# Side-chain changes in a minibinder against a tetratricopeptide repeat protein

The binder covers a largely helical surface of a tetratricopeptide repeat protein from Actinomycetes, where alanines, valines and tryptophans lie among polar and charged side chains. The binder has 93 residues, and its helix 3 runs across this surface, flanked by helices 2 and 4. All structures and effects described here are computed, and none has been confirmed by experiment.

Target: MPLLKKVLTDRVRLLGDEHPDTLTSRANLAAAYWQAGRTNDAIPLLKKVLTDRVRLLGDEHPNTLTSRANLAAAYWQAGRTNDAITLLKKVLTDRVRLLGDEHPDTVAAARVLGVWRAAA

Starting design: MSEEEEEKEEKSKKRKKKIVKALKELAEEAKNNNYEEMKKKLRKKYLELAKETDDSEYVLQYFQMVFSALQPFSENKKKAAEFIKDLVKSLEK

Structure prediction before any mutation:
């Protein structure tokens, strides 16, 4: 984790806060927090990545949808079930339109959303 | 189809194959391991794949999806394993 923090800090300084490589570094740091069981520390990083990808790539870009799904899962794990369901519904809706009902990424989102709604 | 598009498609297939292999292993583990053990196994498997993949955020998505579904099935190992198996079937299509 210290190396990932350093990479992020260096990329913000050298490339800027919204450079694609900086966004990737921020997402990798968030994943490291998640892997360590520190979901609440991951959430602010995932929110920033999502916000920047919406602005830079658009709401429906595959990387934006992946960022939104990752934030949704983090919200669910943190007990923010309504926020999680809202985000994953958007991911599902967009994937149905862009990829179709039978695409693996669409089916995966639908299955998880089904589990969340039943448990919520 | 351009050479760049063919390269992206090949990377996506390799990434999906690695995810499928890991999820099949986790589905077998879910049959015999409790919720706390499965959380550790899932995080460890993610770390292994993240070092090998060109798109660790895409891989993270699948591992977070499984992780998020394990808690509702914490009292039912069979359903947990079935959820993971069903996800694998979707990826293999």
């Amino acid at each position: 984790m210290p190396l990932l923090k350093k990479v992020l800090t260096d990329r913000v300084r050298l490339l800027g806060d919204e450079h694609p490589d900086t966004l990737t570094s921020r997402a990798n740091l968030a994943a490291a927090y998640w892997q360590a069981g520190r979901t609440n520390d991951a959430i602010p990083l995932l929110k920033k990545v999502l916000t920047d990808r919406v602005r830079l790539l658009g709401d429906e870009h595959p990387n934006t949808l992946t960022s939104r799904a990752n934030l949704a899962a983090a919200y669910w794990q943190a007990g923010r079930t309504n926020d999680a369901i809202t985000l994953l519904k958007k991911v599902l809706t967009d994937r149905v339109r862009l990829l179709g009902d039978e695409h693996p990424d669409t089916v995966a989102a639908a299955r998880v959303l089904g589990v969340w709604r039943a448990a919520a | 189809m351009s050479e760049e598009e063919e390269e992206k498609e090949e990377k996506s297939k390799k990434r999906k194959k690695k995810i499928v292999k890991a999820l099949k292993e986790l589905a077998e583990e879910a049959k015999n391991n409790n919720y706390e053990e499965m959380k550790k196994k899932l995080r460890k498997k993610y770390l292994e794949l993240a070092k090998e993949t060109d798109d660790s955020e895409y891989v993270l998505q699948y591992f977070q999806m499984v992780f998020s579904a394990l808690q509702p099935f914490s009292e039912n190992k069979k359903k947990a394993a079935e959820f993971i198996k069903d996800l694998v079937k979707s990826l293999e299509k």

Mutations are always in the binder, and the residues they contact belong to the target. Each trial modifies the running best, initially the starting design. Because mutations come in groups, individual explanations are inferences.

## Trial 1

Versus the running best, Glu57Asn + Gln64Met + Phe83Tyr is predicted to bind worse. On helix 3, the shorter, neutral Asn57 gives up the salt bridge to target Arg53, and Met64 trades hydrogen bonds to Asn70 and Gln77 for packing. On helix 4, Tyr83 keeps Val115 but leaves Arg111 and Val112.

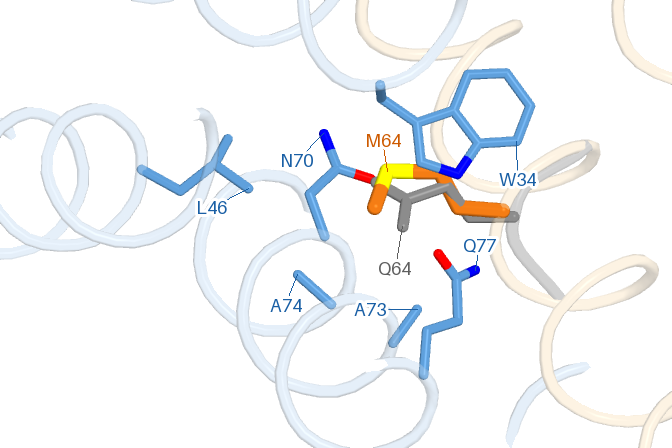
Gln64Met near target Trp34, Asn70, Ala73 and Gln77, with the old side chain gray, the new one orange and target residues blue. Only one of the repeated predictions is pictured each time, with dashes for its possible hydrogen bonds; the description keeps to bonds found in a majority of the models.

## Trial 2

The Leu42Glu + Glu57Lys + Tyr58Phe mutant looks like a large step backward, with no reliable predicted pose. Lys57 would put a positive charge beside target Arg53, and Phe58 lacks the hydroxyl for hydrogen bonding to Asp105. Leu42, on helix 2, had no stable contact to lose.

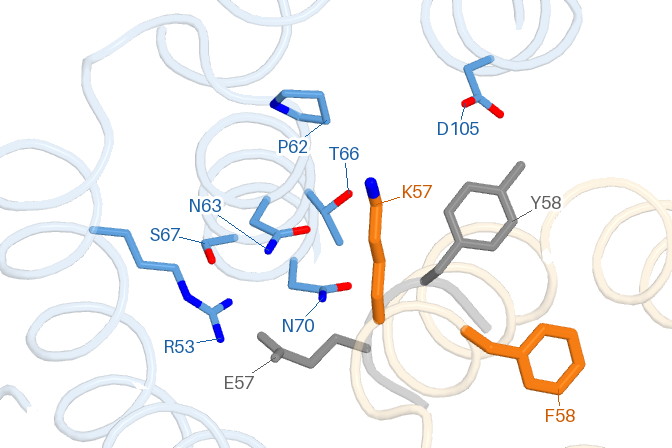
Glu57Lys + Tyr58Phe laid onto the earlier design's pose, near target Arg53, Asn70 and Asp105.

## Trial 3

Predicted binding under Arg43Gln + Met65Ile + Asp86Gly is impaired. Gln43, on helix 2, still lies against target Trp34 and Gln35. Branched Ile65 reaches Val112 but no longer Ala108. Gly86 removes a salt bridge to Arg111 and may destabilize helix 4.

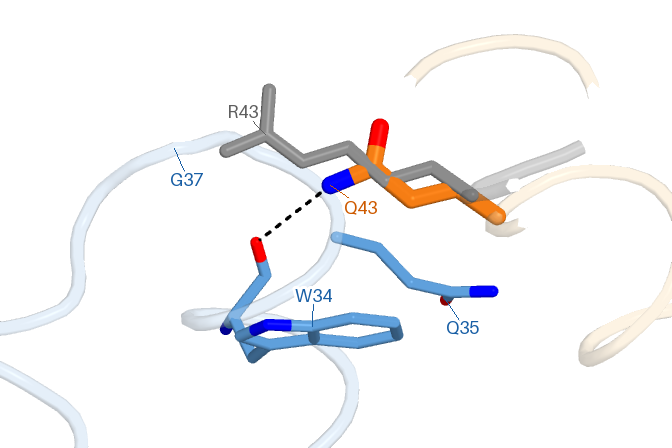
Arg43Gln beside target Trp34, Gln35 and Gly37.

## Trial 4

Versus the running best, Leu47Lys + Phe67Leu + Ser90Ala is predicted to bind better. Each position keeps its partners: Lys47 meets target Gln35, Leu67 meets Trp34 and Gln77, and Ala90 meets Val107. Elsewhere, binder Gln71 gains a hydrogen bond to Trp76 and binder Ala69 settles against Val112. The smaller leucine may let helix 3 seat differently, but the contacts single out no mutation. All three are carried forward.

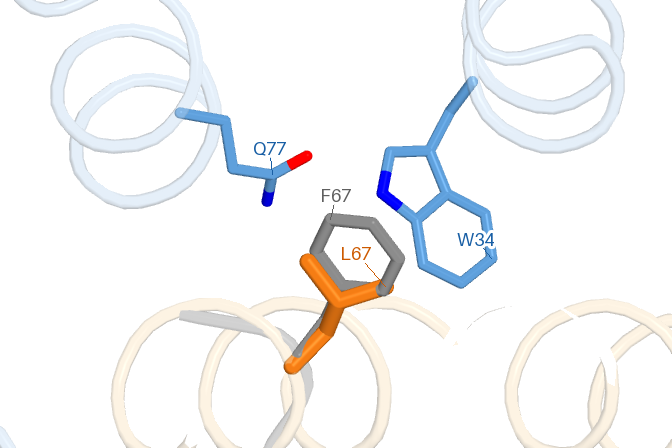
Phe67Leu beside target Trp34 and Gln77.

## Trial 5

The Asp55Ser + Ser56Leu + Gln71Trp mutant looks like a step backward in the prediction. Leu56 adds packing against target Asn28, while loop position 55 stays clear of the target. Trp71 loses the hydrogen bond to Trp76 and finds no replacement, a plausible cost.

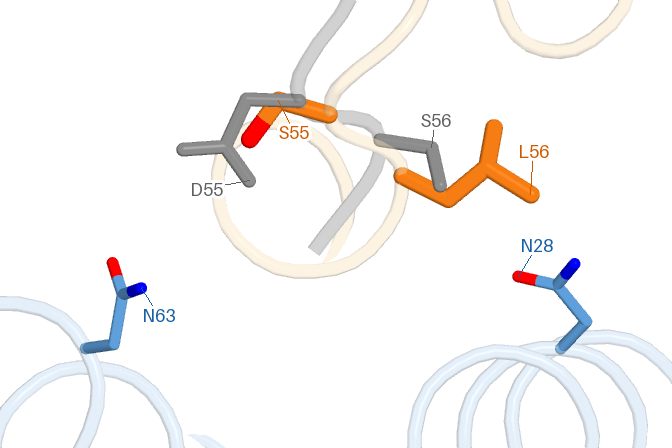
Ser56Leu + Asp55Ser near target Asn28 and Asn63.

## Trial 6

Predicted binding under Leu60Thr + Ala69Phe + Ala90Gln is severely impaired. Leu60 rested on target Ala31, Trp34 and Asn70, a patch that the shorter threonine only grazes. Phe69 reaches beyond Val112 to Arg111 and Val115, but its bulk may shift the binder, since helix 2 loses contacts. Gln90 stays on Val107.

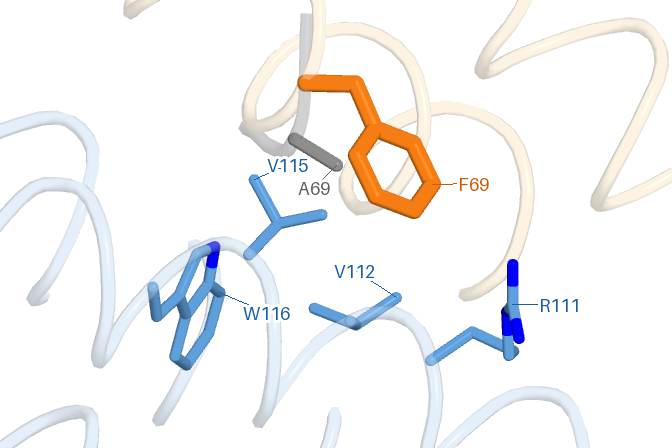
Ala69Phe among target Arg111, Val112, Val115 and Trp116.

## Trial 7

Versus the running best, Tyr46Phe + Glu57Tyr + Phe63Tyr is predicted to bind far worse. Tyr57 lies against target Arg53 but cannot pair with its charge. Tyr63 moves onto Trp34 and Gln35, while Phe46 leaves those residues and Ala31. Its neighbors on helix 2 also lose contacts, suggesting displacement of that helix.

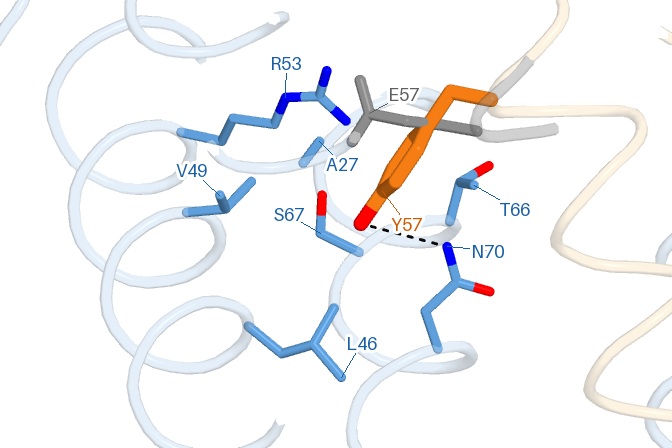
Glu57Tyr near target Ala27, Arg53, Thr66 and Asn70.

## Trial 8

The Arg43Lys + Tyr58Asn + Ser68Trp mutant looks like a large step backward in the prediction. Lys43 remains on target Trp34 and Gln35. Asn58 keeps the hydrogen bond to Asp105 but loses the ring's packing. Trp68 adds contacts with Ala73 and Gln77, yet may crowd the site that serine occupied beside Trp76 and Trp116.

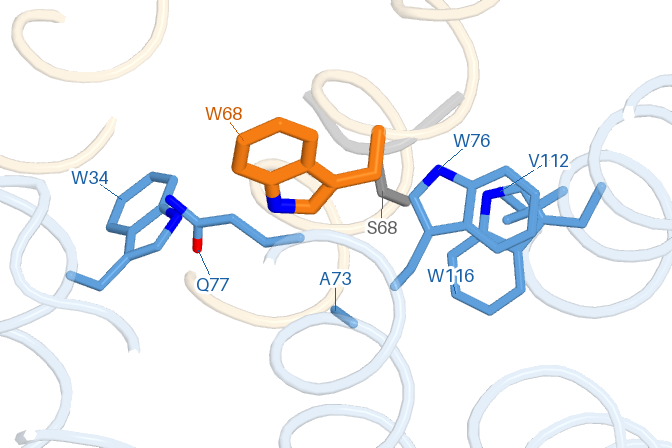
Ser68Trp among target Ala73, Trp76, Gln77 and Trp116.

## Trial 9

Predicted binding under Gln64Ser + Met65Leu + Lys93Arg is improved. Ser64 gives up hydrogen bonds to target Asn70 but stays in contact with Trp34 and Gln77. Whereas Met65 met only Val112, Leu65 also reaches Leu88 and Trp116. A smaller residue at 64 may help leucine settle into this hydrophobic patch. Terminal Arg93 makes no stable contact. All three are carried forward.

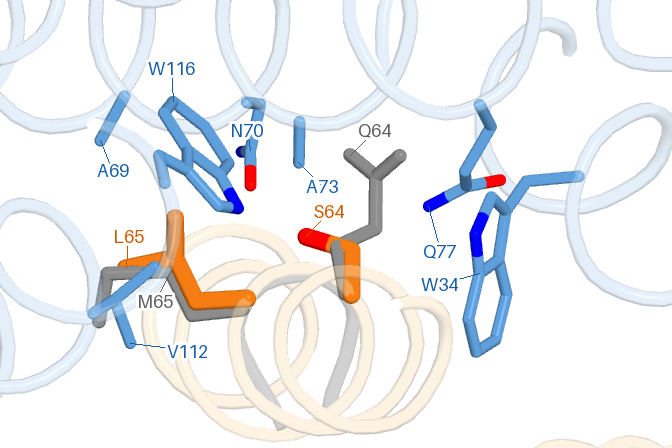
Gln64Ser + Met65Leu near target Trp34, Gln77, Val112 and Trp116.

## Trial 10

Versus the running best, Asn33Glu + Leu60Met + Ala69Gly is predicted to bind worse. Met60 keeps leucine's partners, and loop position 33 stays off the target. Gly69 lacks the methyl group that rested on target Val112 and may also loosen helix 3.

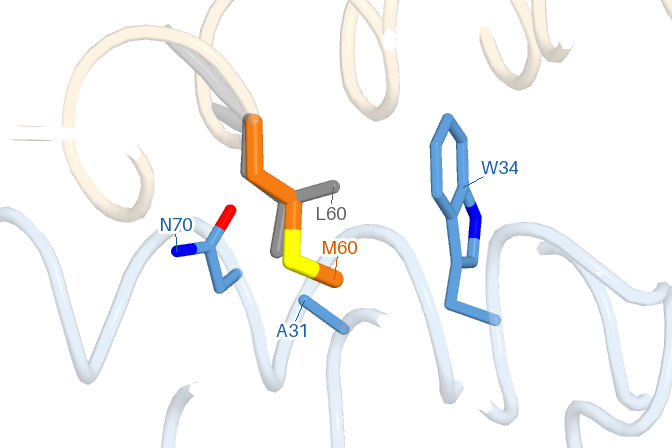
Leu60Met against target Ala31, Trp34 and Asn70.

## Trial 11

The Lys16Arg + Gln61Glu + Leu87Met mutant looks like a wash in the prediction. Arg16, on helix 1, stays on target Pro104. Glu61 turns a hydrogen bond with Arg95 into a salt bridge and bonds to Thr66, while Met87 adds Val112. Binder Tyr62 loses hydrogen bonds to the target backbone, possibly offsetting these additions. The mutations are not retained.

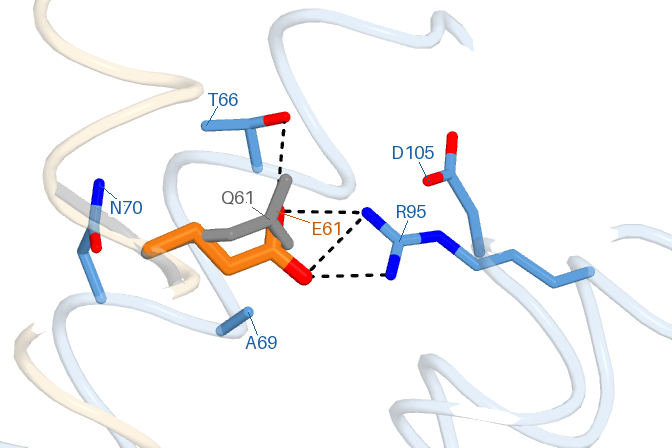
Gln61Glu near target Thr66, Asn70, Arg95 and Asp105.

## Trial 12

Predicted binding under Arg43Met + Tyr62Val + Phe83Ile is preserved. Met43 keeps its packing but loses the hydrogen bond to the backbone of target Trp34. Val62 abandons Pro104, Asp105 and Ala108, and Ile83 holds only Val115. Some new packing appears elsewhere, but the contacts do not readily explain this tolerance. The running best stands.

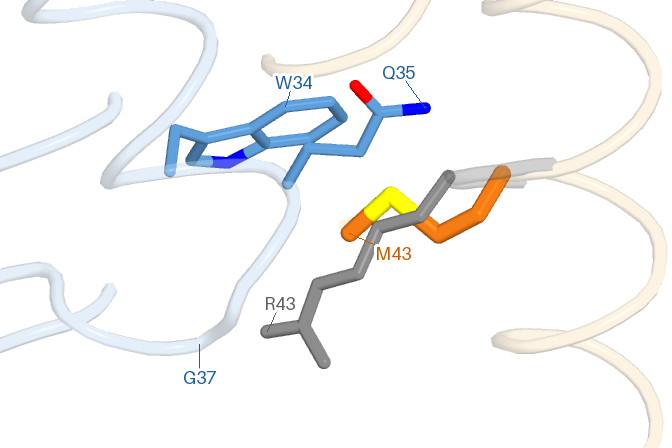
Arg43Met beside target Trp34, Gln35 and Gly37.

## Trial 13

Versus the running best, Lys16Arg + Gln61Glu + Asp86Ala is predicted to bind about equally well. Arg16 and Glu61 behave as in trial 11, so the salt bridge to target Arg95 again comes with no net gain. Asp86 only brushes Arg111 in the running best, so alanine has little to lose. Nothing is carried forward.

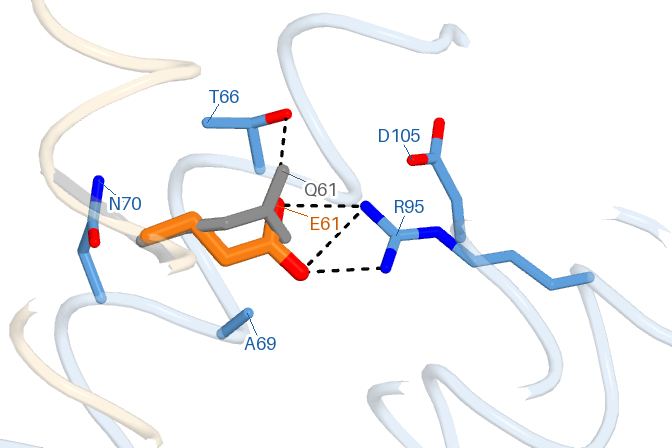
Gln61Glu near target Thr66, Ala69, Asn70 and Arg95.

## Trial 14

The Phe63Lys + Gln71Met + Phe83Glu mutant looks like a large step backward, and the prediction yields no dependable pose. Glu83 would place a charge against target Val112 and Val115, and Met71 gives up the amide that bonded to Trp76. Phe63 hardly met the target, so lysine there may instead disturb the binder's own packing.

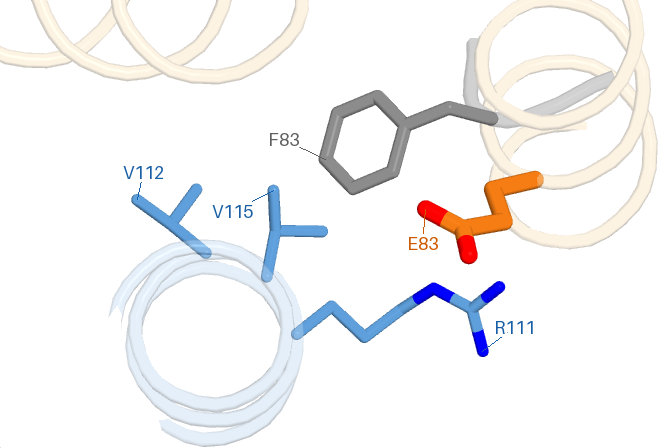
Phe83Glu laid onto the earlier design's pose, near target Arg111, Val112 and Val115.

## Trial 15

Predicted binding under Ser64Gly + Ser74Ala + Leu87Met is preserved. Gly64 loses packing against target Trp34 but keeps the backbone hydrogen bond with Gln77, suggesting that this position needs little side chain. Met87 exchanges Arg111 for Val112, and loop position 74 remains off the target. The running best is unchanged.

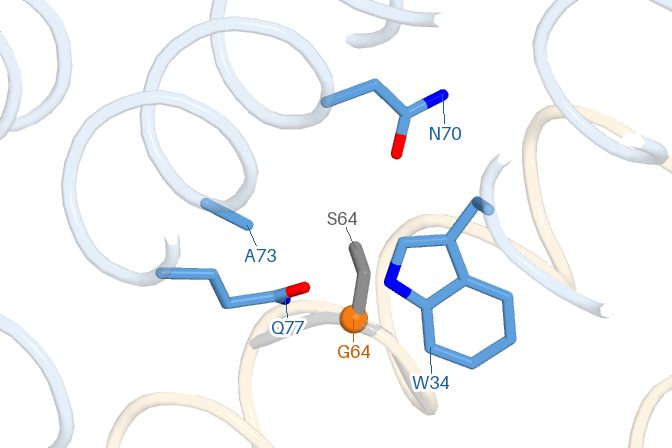
Ser64Gly near target Trp34, Asn70, Ala73 and Gln77.

## Trial 16

Versus the running best, Tyr62Trp + Phe63Arg + Ser68Asp is predicted to bind far worse. Trp62 lies against target Asp105 and Ala108 without tyrosine's hydrogen bonds. Asp68 loses the hydrogen bond to Trp116 and sets a charge beside the tryptophans, where it may be poorly solvated. Arg63 finds no partner, and helix 2 again loses contacts.

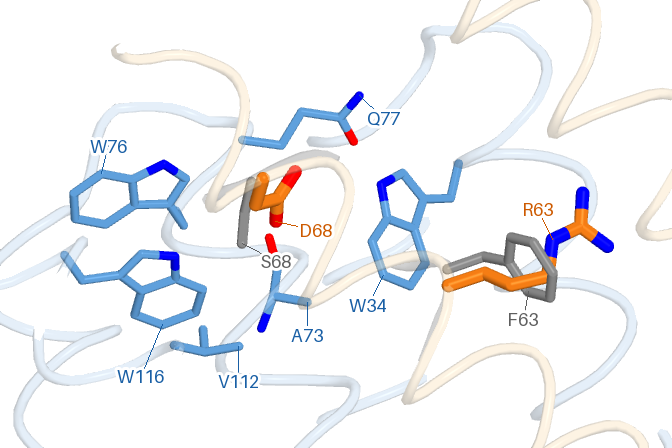
Ser68Asp + Phe63Arg near target Trp34, Trp76, Gln77 and Trp116.

## Trial 17

The Glu57Ala + Leu65Phe + Asp86Trp mutant looks like a step backward in the prediction. Ala57 loses the salt bridge to target Arg53 and the packing against Ala27. Phe65 spreads onto target Ala69, Ala108 and Ala109 but leaves Trp116, and Trp86 rests on Arg111. The added aromatic contacts apparently do not compensate.

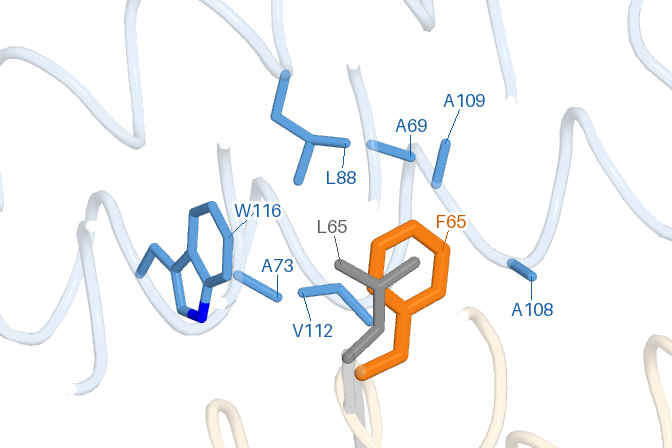
Leu65Phe among target Leu88, Ala108, Val112 and Trp116.

## What the target wants from a binder

The overall best comes from trial 9 and carries Leu47Lys + Gln64Ser + Met65Leu + Phe67Leu + Ser90Ala + Lys93Arg. Its interface is modelled with confidence, and it is predicted to bind better than the starting design.

Final design: MSEEEEEKEEKSKKRKKKIVKALKELAEEAKNNNYEEMKKKLRKKYKELAKETDDSEYVLQYFSLVLSALQPFSENKKKAAEFIKDLVKALER

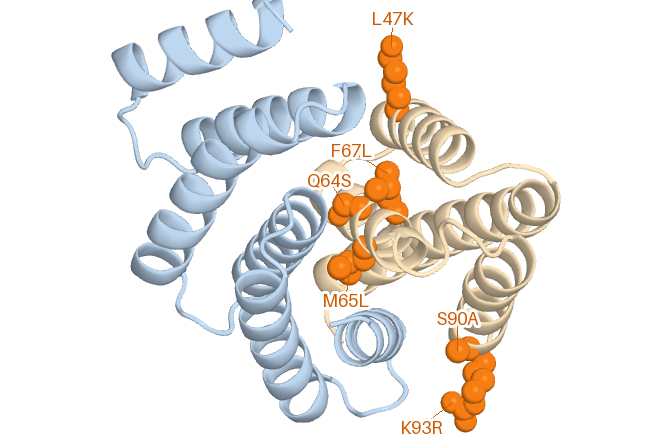
The final complex, with the target pale blue, the binder pale orange and side chains that differ from the start as orange spheres.

Helix 3 carries most of the interface. At its polar end, the predictions favor glutamate at binder position 57, opposite target Arg53, and tyrosine at 58, against Asp105. Every replacement at either position fared worse, although always alongside other mutations. Position 61 accepts glutamine or glutamate opposite Arg95.

Further along, the predictions favor moderate side chains: leucine at 60 and 67 against target Trp34, and at 65 against Leu88, Val112 and Trp116. They favor small ones nearby, with serine or glycine at 64, serine at 68 and alanine at 69. Glutamine at 71 supplies a hydrogen bond to Trp76.

On the flanks, the favored designs keep binder Tyr46 against target Trp34 and Gln35, phenylalanine at 63, and hydrophobic residues at 83 and 87 facing Ala108, Val112 and Val115. The predictions argue against bulk at 68 and 69, charge at 63, 68 and 83, and treating extra contacts alone as evidence of a better design.